Researcher: The target is a DUF397 domain-containing protein from Nocardia, and the site is a mostly helical surface with adjoining loops. The binder is a 67-residue minibinder.

Target sequence: MATTARRQGPDSGWFTSSFSNNGNQCVEVRITDEQVYVRDSKFQATPETPHPTIAVPTTLWTTFLHCLLLGSPHPTVSAHVTPDGSATLRHAGTTLEFTAEEWTAFVAGVRENEFAVVG

Starting binder: SNANLSPEERAMVRFHRELIRSYLKELRGTPEERRYARARKKGKTPKQGLRVETKAFYAVLRKRAAN

Backbone model:
């Protein structure tokens, strides 16, 4: 049976890995025709501190996912994974930090093709 | 067509093809490698090609995981 990413509300367009079963700590992804956006669900945005968001062209996103699957570094979208499994994701001067639980669930979703650009 | 992609996007498509080709060298001669090579030739535009290659690539990964 194929897995399906979990939507983060009816109209948001943000979704997470189906493997993110425990609460509100997730890698959140939103996919459009030209850009993929990534943010940290555990961040509490305010008017003074907007939600940090990595924006990646769809072509770069697709190649980044394949790099993750092959264990190879991507030339412009970096994911540094520490020994405990936590990860730092960086692109175009924006950095997001994810816990080991969040990153592991995200990668499991990548392996199941849950974050592929369609269309 | 490639004419609608930025220079960065064109470089990334080339990088992607080299990445997958390098990986598939370890699978040279297998039915999976041949299926990927055929699928790669069917794309008429760079975006269509990437989508077709992605589908074939996941099929290779799933076959290896089952073994």
């Amino acid at each position: 049976m194929a897995t399906t990413a979990r939507r983060q509300g009816p109209d948001s367009g943000w979704f997470t890995s189906s493997f993110s079963n425990n609460g509100n700590q997730c890698v959140e992804v939103r996919i459009t025709d030209e850009q993929v956006y990534v943010r940290d669900s555990k961040f509490q945005a305010t008017p003074e501190t907007p939600h940090p968001t990595i924006a990646v062209p769809t072509t770069l996103w697709t190649t980044f996912l394949h790099c993750l699957l092959l264990g190879s570094p991507h030339p412009t979208v970096s994911a540094h994974v520490t020994p405990d499994g936590s990860a730092t994701l960086r692109h175009a001067g924006t950095t997001l930090e994810f816990t080991a639980e969040e990153w592991t669930a995200f990668v499991a979703g990548v392996r199941e093709n849950e974050f592929a650009v369609v269309g | 067509s490639n004419a609608n992609l930025s220079p960065e996007e064109r470089a990334m498509v080339r990088f992607h093809r080299e990445l997958i080709r390098s990986y598939l060298k370890e699978l040279r001669g297998t039915p999976e490698e041949r299926r990927y090579a055929r699928a790669r030739k069917k794309g008429k535009t760079p975006k269509q090609g990437l989508r077709v290659e992605t589908k074939a690539f996941y099929a290779v990964l799933r076959k290896r995981a089952a073994n």

How do they fit together?

Modeller: All structures here, and all verdicts on whether binding rises, falls or holds, are computed rather than measured. From the binder's first helix, Met12, Phe15, His16, Leu19 and Tyr23 cover a target patch that includes Thr63, His66, Cys67, Leu70 and Pro75. From its third helix, Leu50, Thr54, Phe57, Tyr58 and Leu61 reach target residues including Thr59, His66, Leu69 and Asn113. Each mutant is compared with the parent sequence, meaning the best design so far.

Researcher: How would L50Q change the binder's engagement with the target?

Modeller: It is predicted to weaken engagement, so the edit is dropped. Binder Leu50 rests against target Thr59, and with glutamine no reliable bound arrangement emerges. A polar amide may be a poorer partner for the threonine's methyl group.

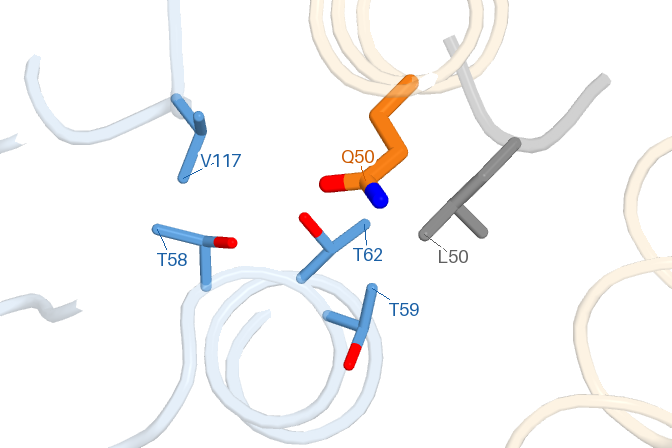
L50Q is shown near target Thr59 and Thr62, with the old side chain gray, the new one orange and target residues blue. Each close-up shows one of several predicted models, with close polar atoms joined by dashes; the text counts only contacts that most of the models share.

Researcher: Is M12E tolerated without loss of affinity?

Modeller: No, predicted affinity falls, and methionine stays. Binder Met12 nestles among target Leu60, Thr63, His74 and Pro75, whereas the mutant cannot be placed with confidence. Burying a charge in that partly nonpolar patch is probably costly.

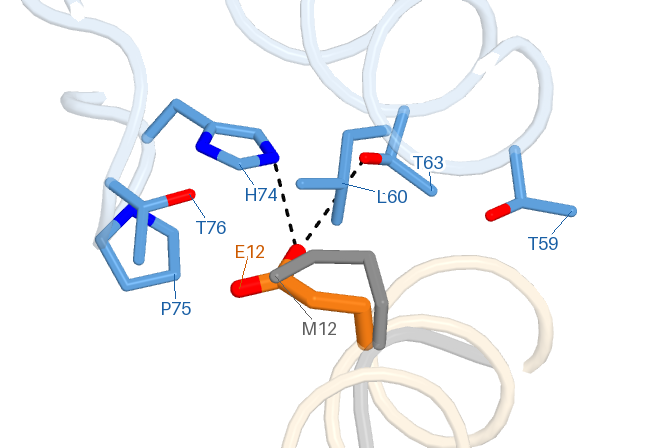
M12E is shown with target Leu60, Thr63, His74 and Pro75.

Researcher: What is the net effect of giving the parent sequence Y58D?

Modeller: Essentially none is predicted, and the parent sequence stands. Binder Tyr58 lies against target Leu69 and Asn113 and hydrogen-bonds to the backbone of target Val110. Aspartate only grazes target His66 and Asn113. The binder shifts, however: its Phe15 reaches target His74, its Leu61 reaches target His66, and its Thr54 packs against target Thr62 instead of His66. These contacts may offset the missing ring.

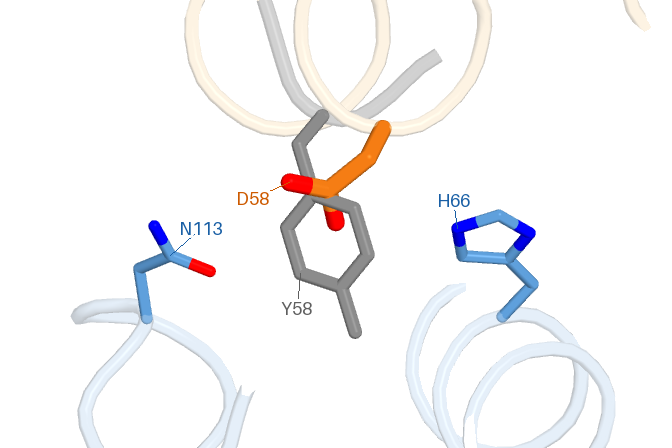
Y58D is shown with target His66 and Asn113, the old binder overlaid on the new pose.

Researcher: What happens to binding when the binder carries S22K?

Modeller: Binding is expected to improve, and this becomes the parent sequence. Neither serine nor lysine at this first-helix position keeps contact with the target. Binder Phe57 gains packing against target Leu69, but the contacts don't show how lysine would cause that.

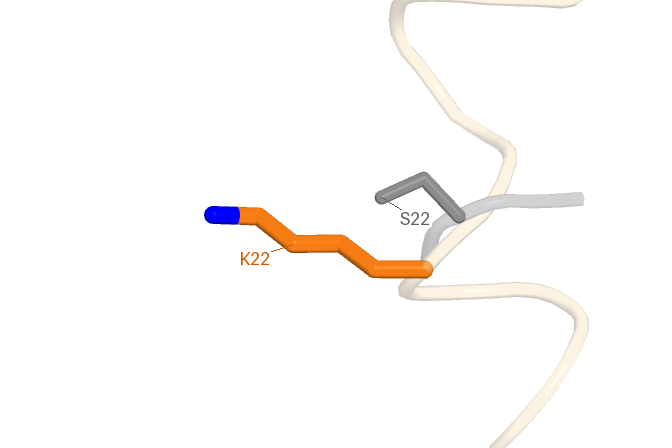
S22K is shown with the old binder overlaid on the new pose and no target residue near enough to draw.

Researcher: Describe or two the binding consequence of Y23L, G49L and E53L together.

Modeller: Large predicted improvement. All three are carried forward. Binder Leu23 keeps the tyrosine's contact with target Leu70 and adds target His66, while third-helix positions 49 and 53 have no lasting target contact before or after. The binder moves, bringing its Phe15 and Leu19 onto target Thr63 and its Phe15 onto target His74, while its Glu9 leaves target Pro57 and Thr59. Leucine favors helices far more than glycine does and may steady the fold, but no single edit can take the credit.

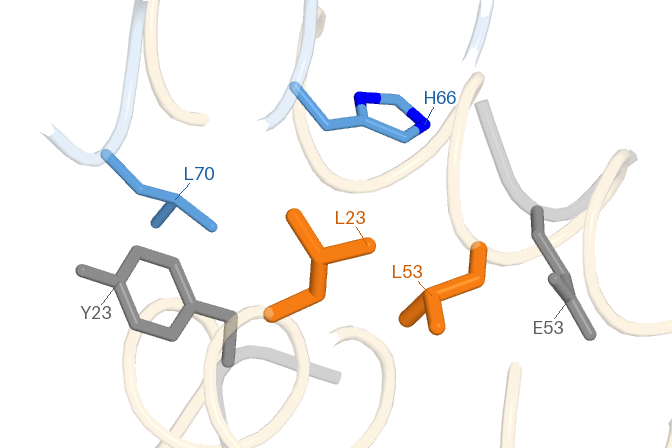
Y23L and E53L are shown with target His66 and Leu70.

Researcher: Say we put F15A into the binder. Gain, loss, or no real change?

Modeller: A large loss in predicted binding, so this mutant is set aside. Binder Phe15 spans target Thr63, Cys67, His74 and Pro75, and with alanine there is no convincing complex. This parent sequence appears to depend on the ring's broad packing.

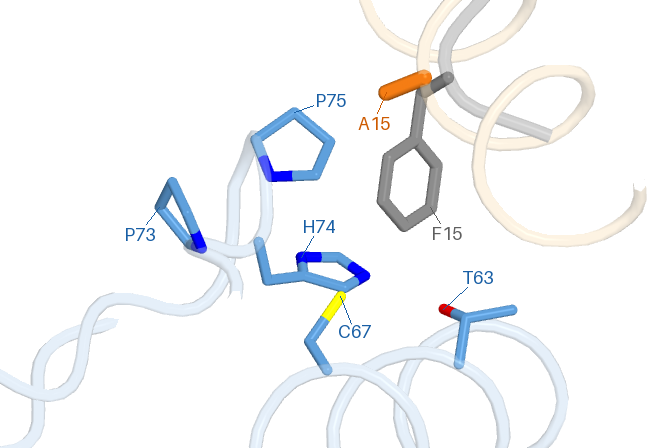
F15A is shown with target Thr63, Cys67, His74 and Pro75.

Researcher: How would E18R with T54N change engagement?

Modeller: They strengthen modelled engagement, and both join the parent sequence. Binder position 18, in the first helix, holds no target contact with either side chain. Binder Asn54 preserves the threonine's hydrogen bond to target His66 but not its packing there, and binder Phe57 now leans on that histidine. An amide suits hydrogen bonding to histidine, though either edit could account for the gain.

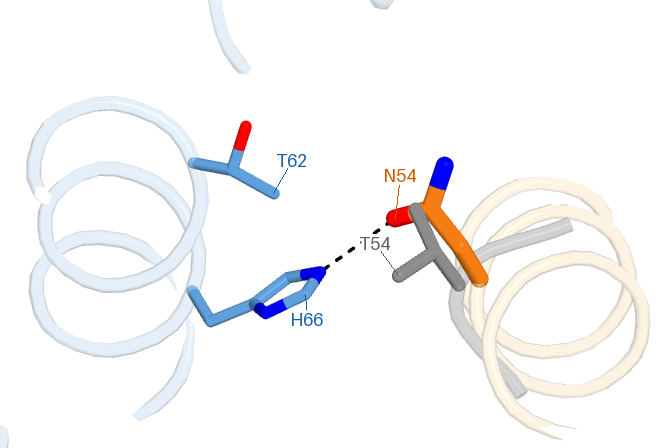
T54N is shown with target Thr62 and His66.

Researcher: Are E26K, F57M and L61E together tolerated without loss of affinity?

Modeller: No, computed affinity drops sharply, and none is kept. First-helix position 26 touches target Leu70 either way. Binder Phe57 covers target His66, Leu69 and Leu70, whereas methionine merely brushes Leu70. Glutamate at binder position 61 gives up target Leu69, and binder Met12 loses target Leu60 and Pro75. Thinner nonpolar cover over the target's leucines is a plausible cause, though the edits cannot be separated.

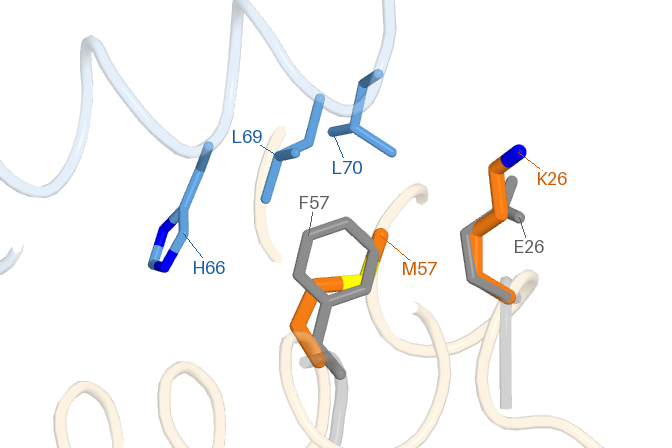
F57M and E26K are shown with target His66, Leu69 and Leu70.

Researcher: What is the net effect of L19N?

Modeller: A large net loss in predicted binding, so leucine remains. Binder Leu19 sits against target Thr63 and His66, and the mutant finds no dependable placement. Asparagine is polar and less suited to a helix, so it may undermine both the packing and the helix that presents it.

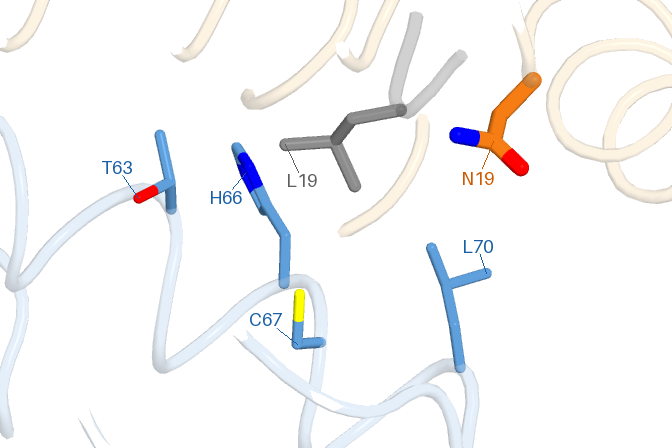
L19N is overlaid on the earlier pose, with target Thr63, His66, Cys67 and Leu70.

Researcher: What happens when the present parent sequence carries F15A?

Modeller: Binding is predicted to improve, and the edit is adopted. Of the ring's contacts with target Thr63, Cys67, His74 and Pro75, alanine retains only Pro75, but the binder resettles. Its His16 gains packing with target Leu60 and a hydrogen bond to target Thr63. Its Met12 trades target Leu60 and Pro75 for Thr76, and its Leu19 leaves target His66. Only E18R and T54N distinguish this from the earlier F15A mutant, so one or both seem to permit a fit that needs no ring.

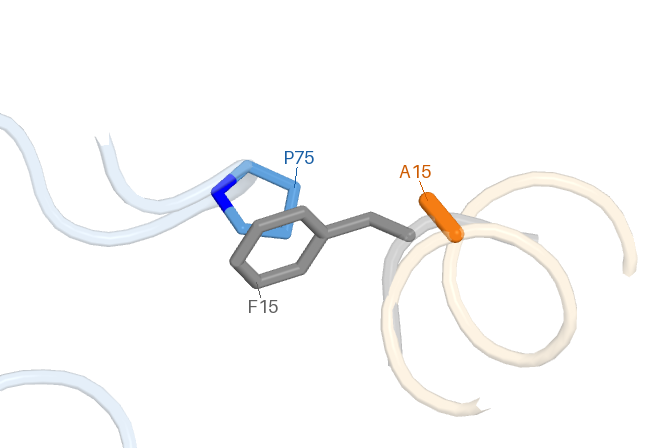
F15A is shown with target Pro75, the old binder overlaid on the new pose.

Researcher: Briefly, what is the binding consequence of L19N, K47T and L50Y together?

Modeller: Steep predicted decline. The parent sequence stays. In it, binder Leu19 now meets target Cys67, His74 and Pro75, third-helix Lys47 forms a salt bridge with target Glu34, and binder Leu50 touches target Thr59. The mutant has no trustworthy bound structure. L19N is a suspect given its earlier result, but the lost charge or the bulkier tyrosine could contribute.

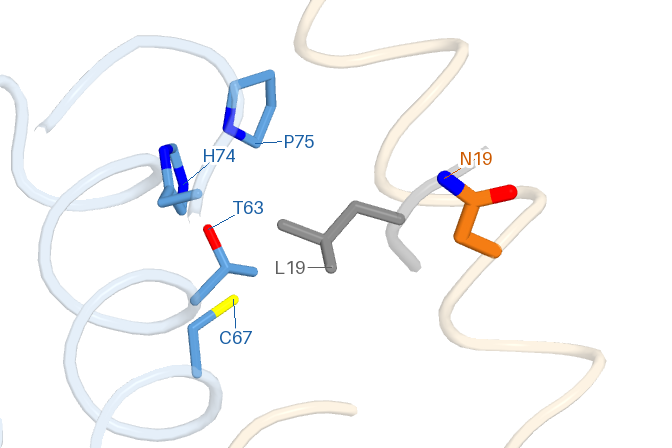
L19N is overlaid on the earlier pose, with target Thr63, Cys67, His74 and Pro75.

Researcher: Say we introduce Y58A. Gain, loss, or no real change?

Modeller: A heavy loss in modelled binding, so tyrosine stays. Binder Tyr58 still lies against target Leu69 and Asn113 and bonds to the backbone of target Val110. Alanine has neither the reach nor the hydroxyl, and the mutant's placement is uncertain. The starting binder tolerates aspartate here, so perhaps the present one cannot make the same compensating shift.

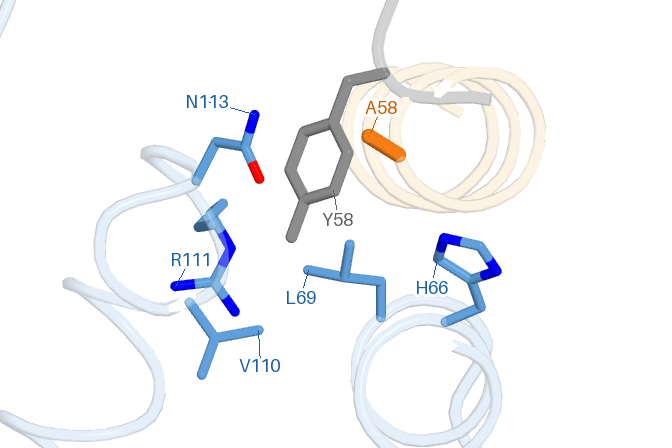
Y58A is overlaid on the earlier pose, with target Leu69, Val110 and Asn113.

Researcher: How would R62S change engagement?

Modeller: It weakens predicted engagement and is not kept. Arg62, in the binder's third helix, only skims target Glu112 and Asn113, and serine makes no persistent contact. Binder Lys47 gains a hydrogen bond to the backbone of target Asp33. Lost attraction between the arginine and the glutamate might explain the decline, but such faint contacts leave it open.

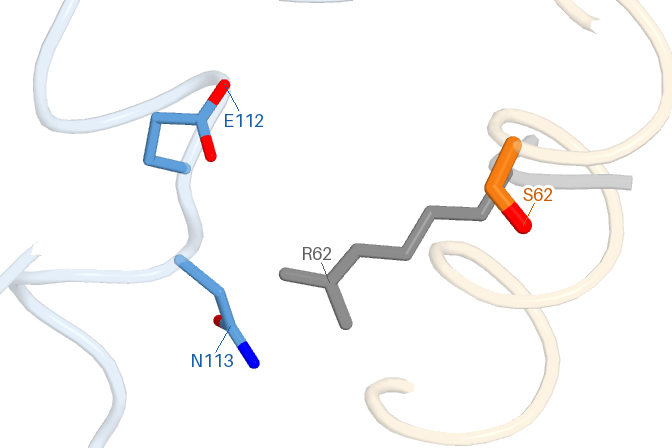
R62S is shown with target Glu112 and Asn113.

Researcher: Is Y58L tolerated without loss of affinity?

Modeller: No, expected affinity falls a long way, and the edit is discarded. The tyrosine's contacts with target Leu69, Val110 and Asn113 give way to an ill-defined complex. Leucine is nonpolar but has no ring or side-chain hydrogen bond, suggesting that hydrophobicity alone is insufficient in this parent sequence.

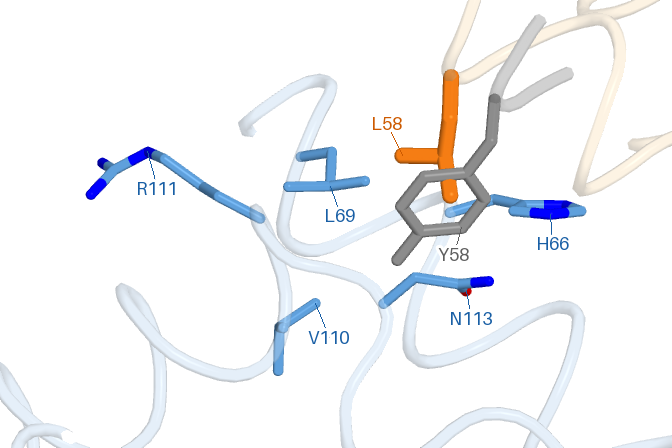
Y58L is shown with target Leu69, Val110 and Asn113.

Researcher: What is the net effect of Y58E?

Modeller: A large net loss in computed binding, leaving the parent sequence unchanged. No clear docking emerges. Charged glutamate cannot donate the tyrosine's hydrogen bond to target Val110 and is a poor match for target Leu69. Since aspartate is tolerated in the starting binder, the cost probably depends on the surrounding sequence as well as the side chain.

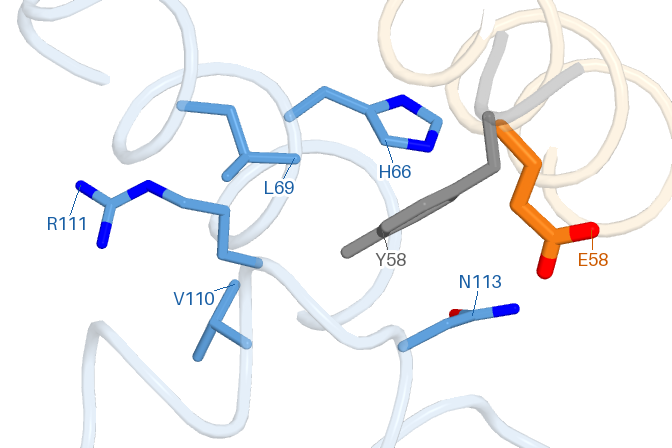
Y58E is overlaid on the earlier pose, with target Leu69, Val110 and Asn113.

Researcher: What happens when the binder carries L23K, L53T and F57Y?

Modeller: Binding is predicted to deteriorate greatly, and none is retained. Binder Leu23, Leu53 and Phe57 all press on target His66. Binder Leu23 also meets target Thr63, and binder Phe57 meets target Leu69 and Leu70. The mutant yields no credible complex. Each edit adds polarity to this cluster, which may disrupt it, but none can be blamed alone.

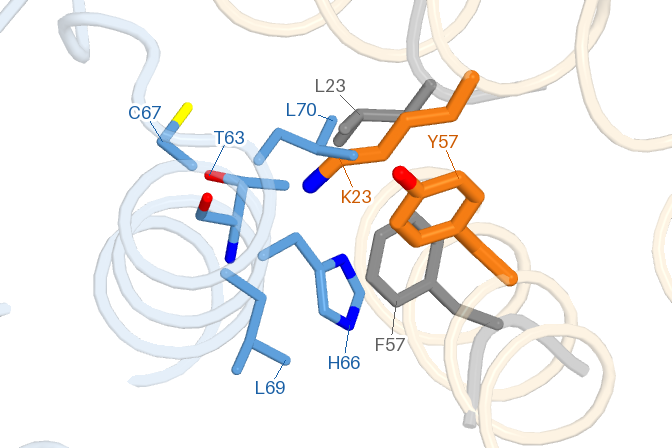
L23K and F57Y are overlaid on the earlier pose, with target Thr63, His66, Leu69 and Leu70.

Researcher: Which design is best overall?

Modeller: The one carrying F15A, E18R, S22K, Y23L, G49L, E53L and T54N. It is predicted to bind far better than the start, and its interface is modelled with confidence.

Final binder: SNANLSPEERAMVRAHRRLIRKLLKELRGTPEERRYARARKKGKTPKQLLRVLNKAFYAVLRKRAAN

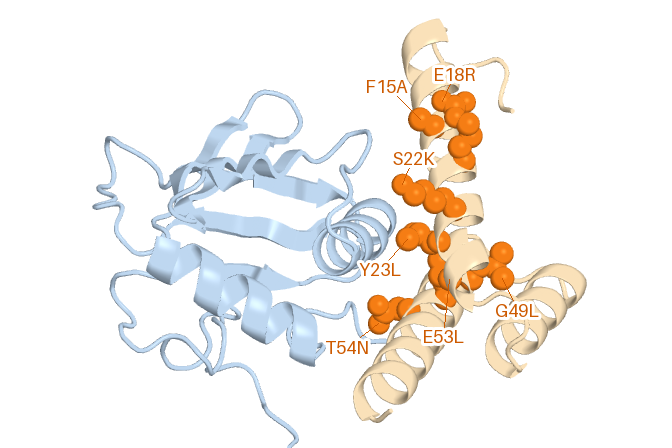
The final complex is shown with the target pale blue, the binder pale orange and side chains that differ from the start as orange spheres.

Researcher: What does this target want from a binder?

Modeller: The predictions favor two helices laying nonpolar side chains around target Thr63, His66, Cys67, Leu69 and Leu70. On the binder, that means leucine at 19, leucine at 50 beside target Thr59, and methionine at 12 by the target's loop. Binder Leu23, Leu53, Phe57 and Leu61 complete that surface, though their support comes from combined edits.

They also favor polar groups with specific partners: binder His16 with target Thr63, binder Asn54 with target His66, and binder Lys47 with target Glu34. Binder Tyr58 supplies both packing and a hydrogen bond to the target's backbone, and arginine is preferred to serine at binder position 62.

They disfavor polar or charged replacements at binder positions 12, 19 and 50, and added polarity in the cluster around binder Phe57. Other preferences depend on context: alanine is favored at binder position 15 in the sequence carrying E18R and T54N but not before, and Tyr58, replaceable by aspartate at the start, is best kept in the final design.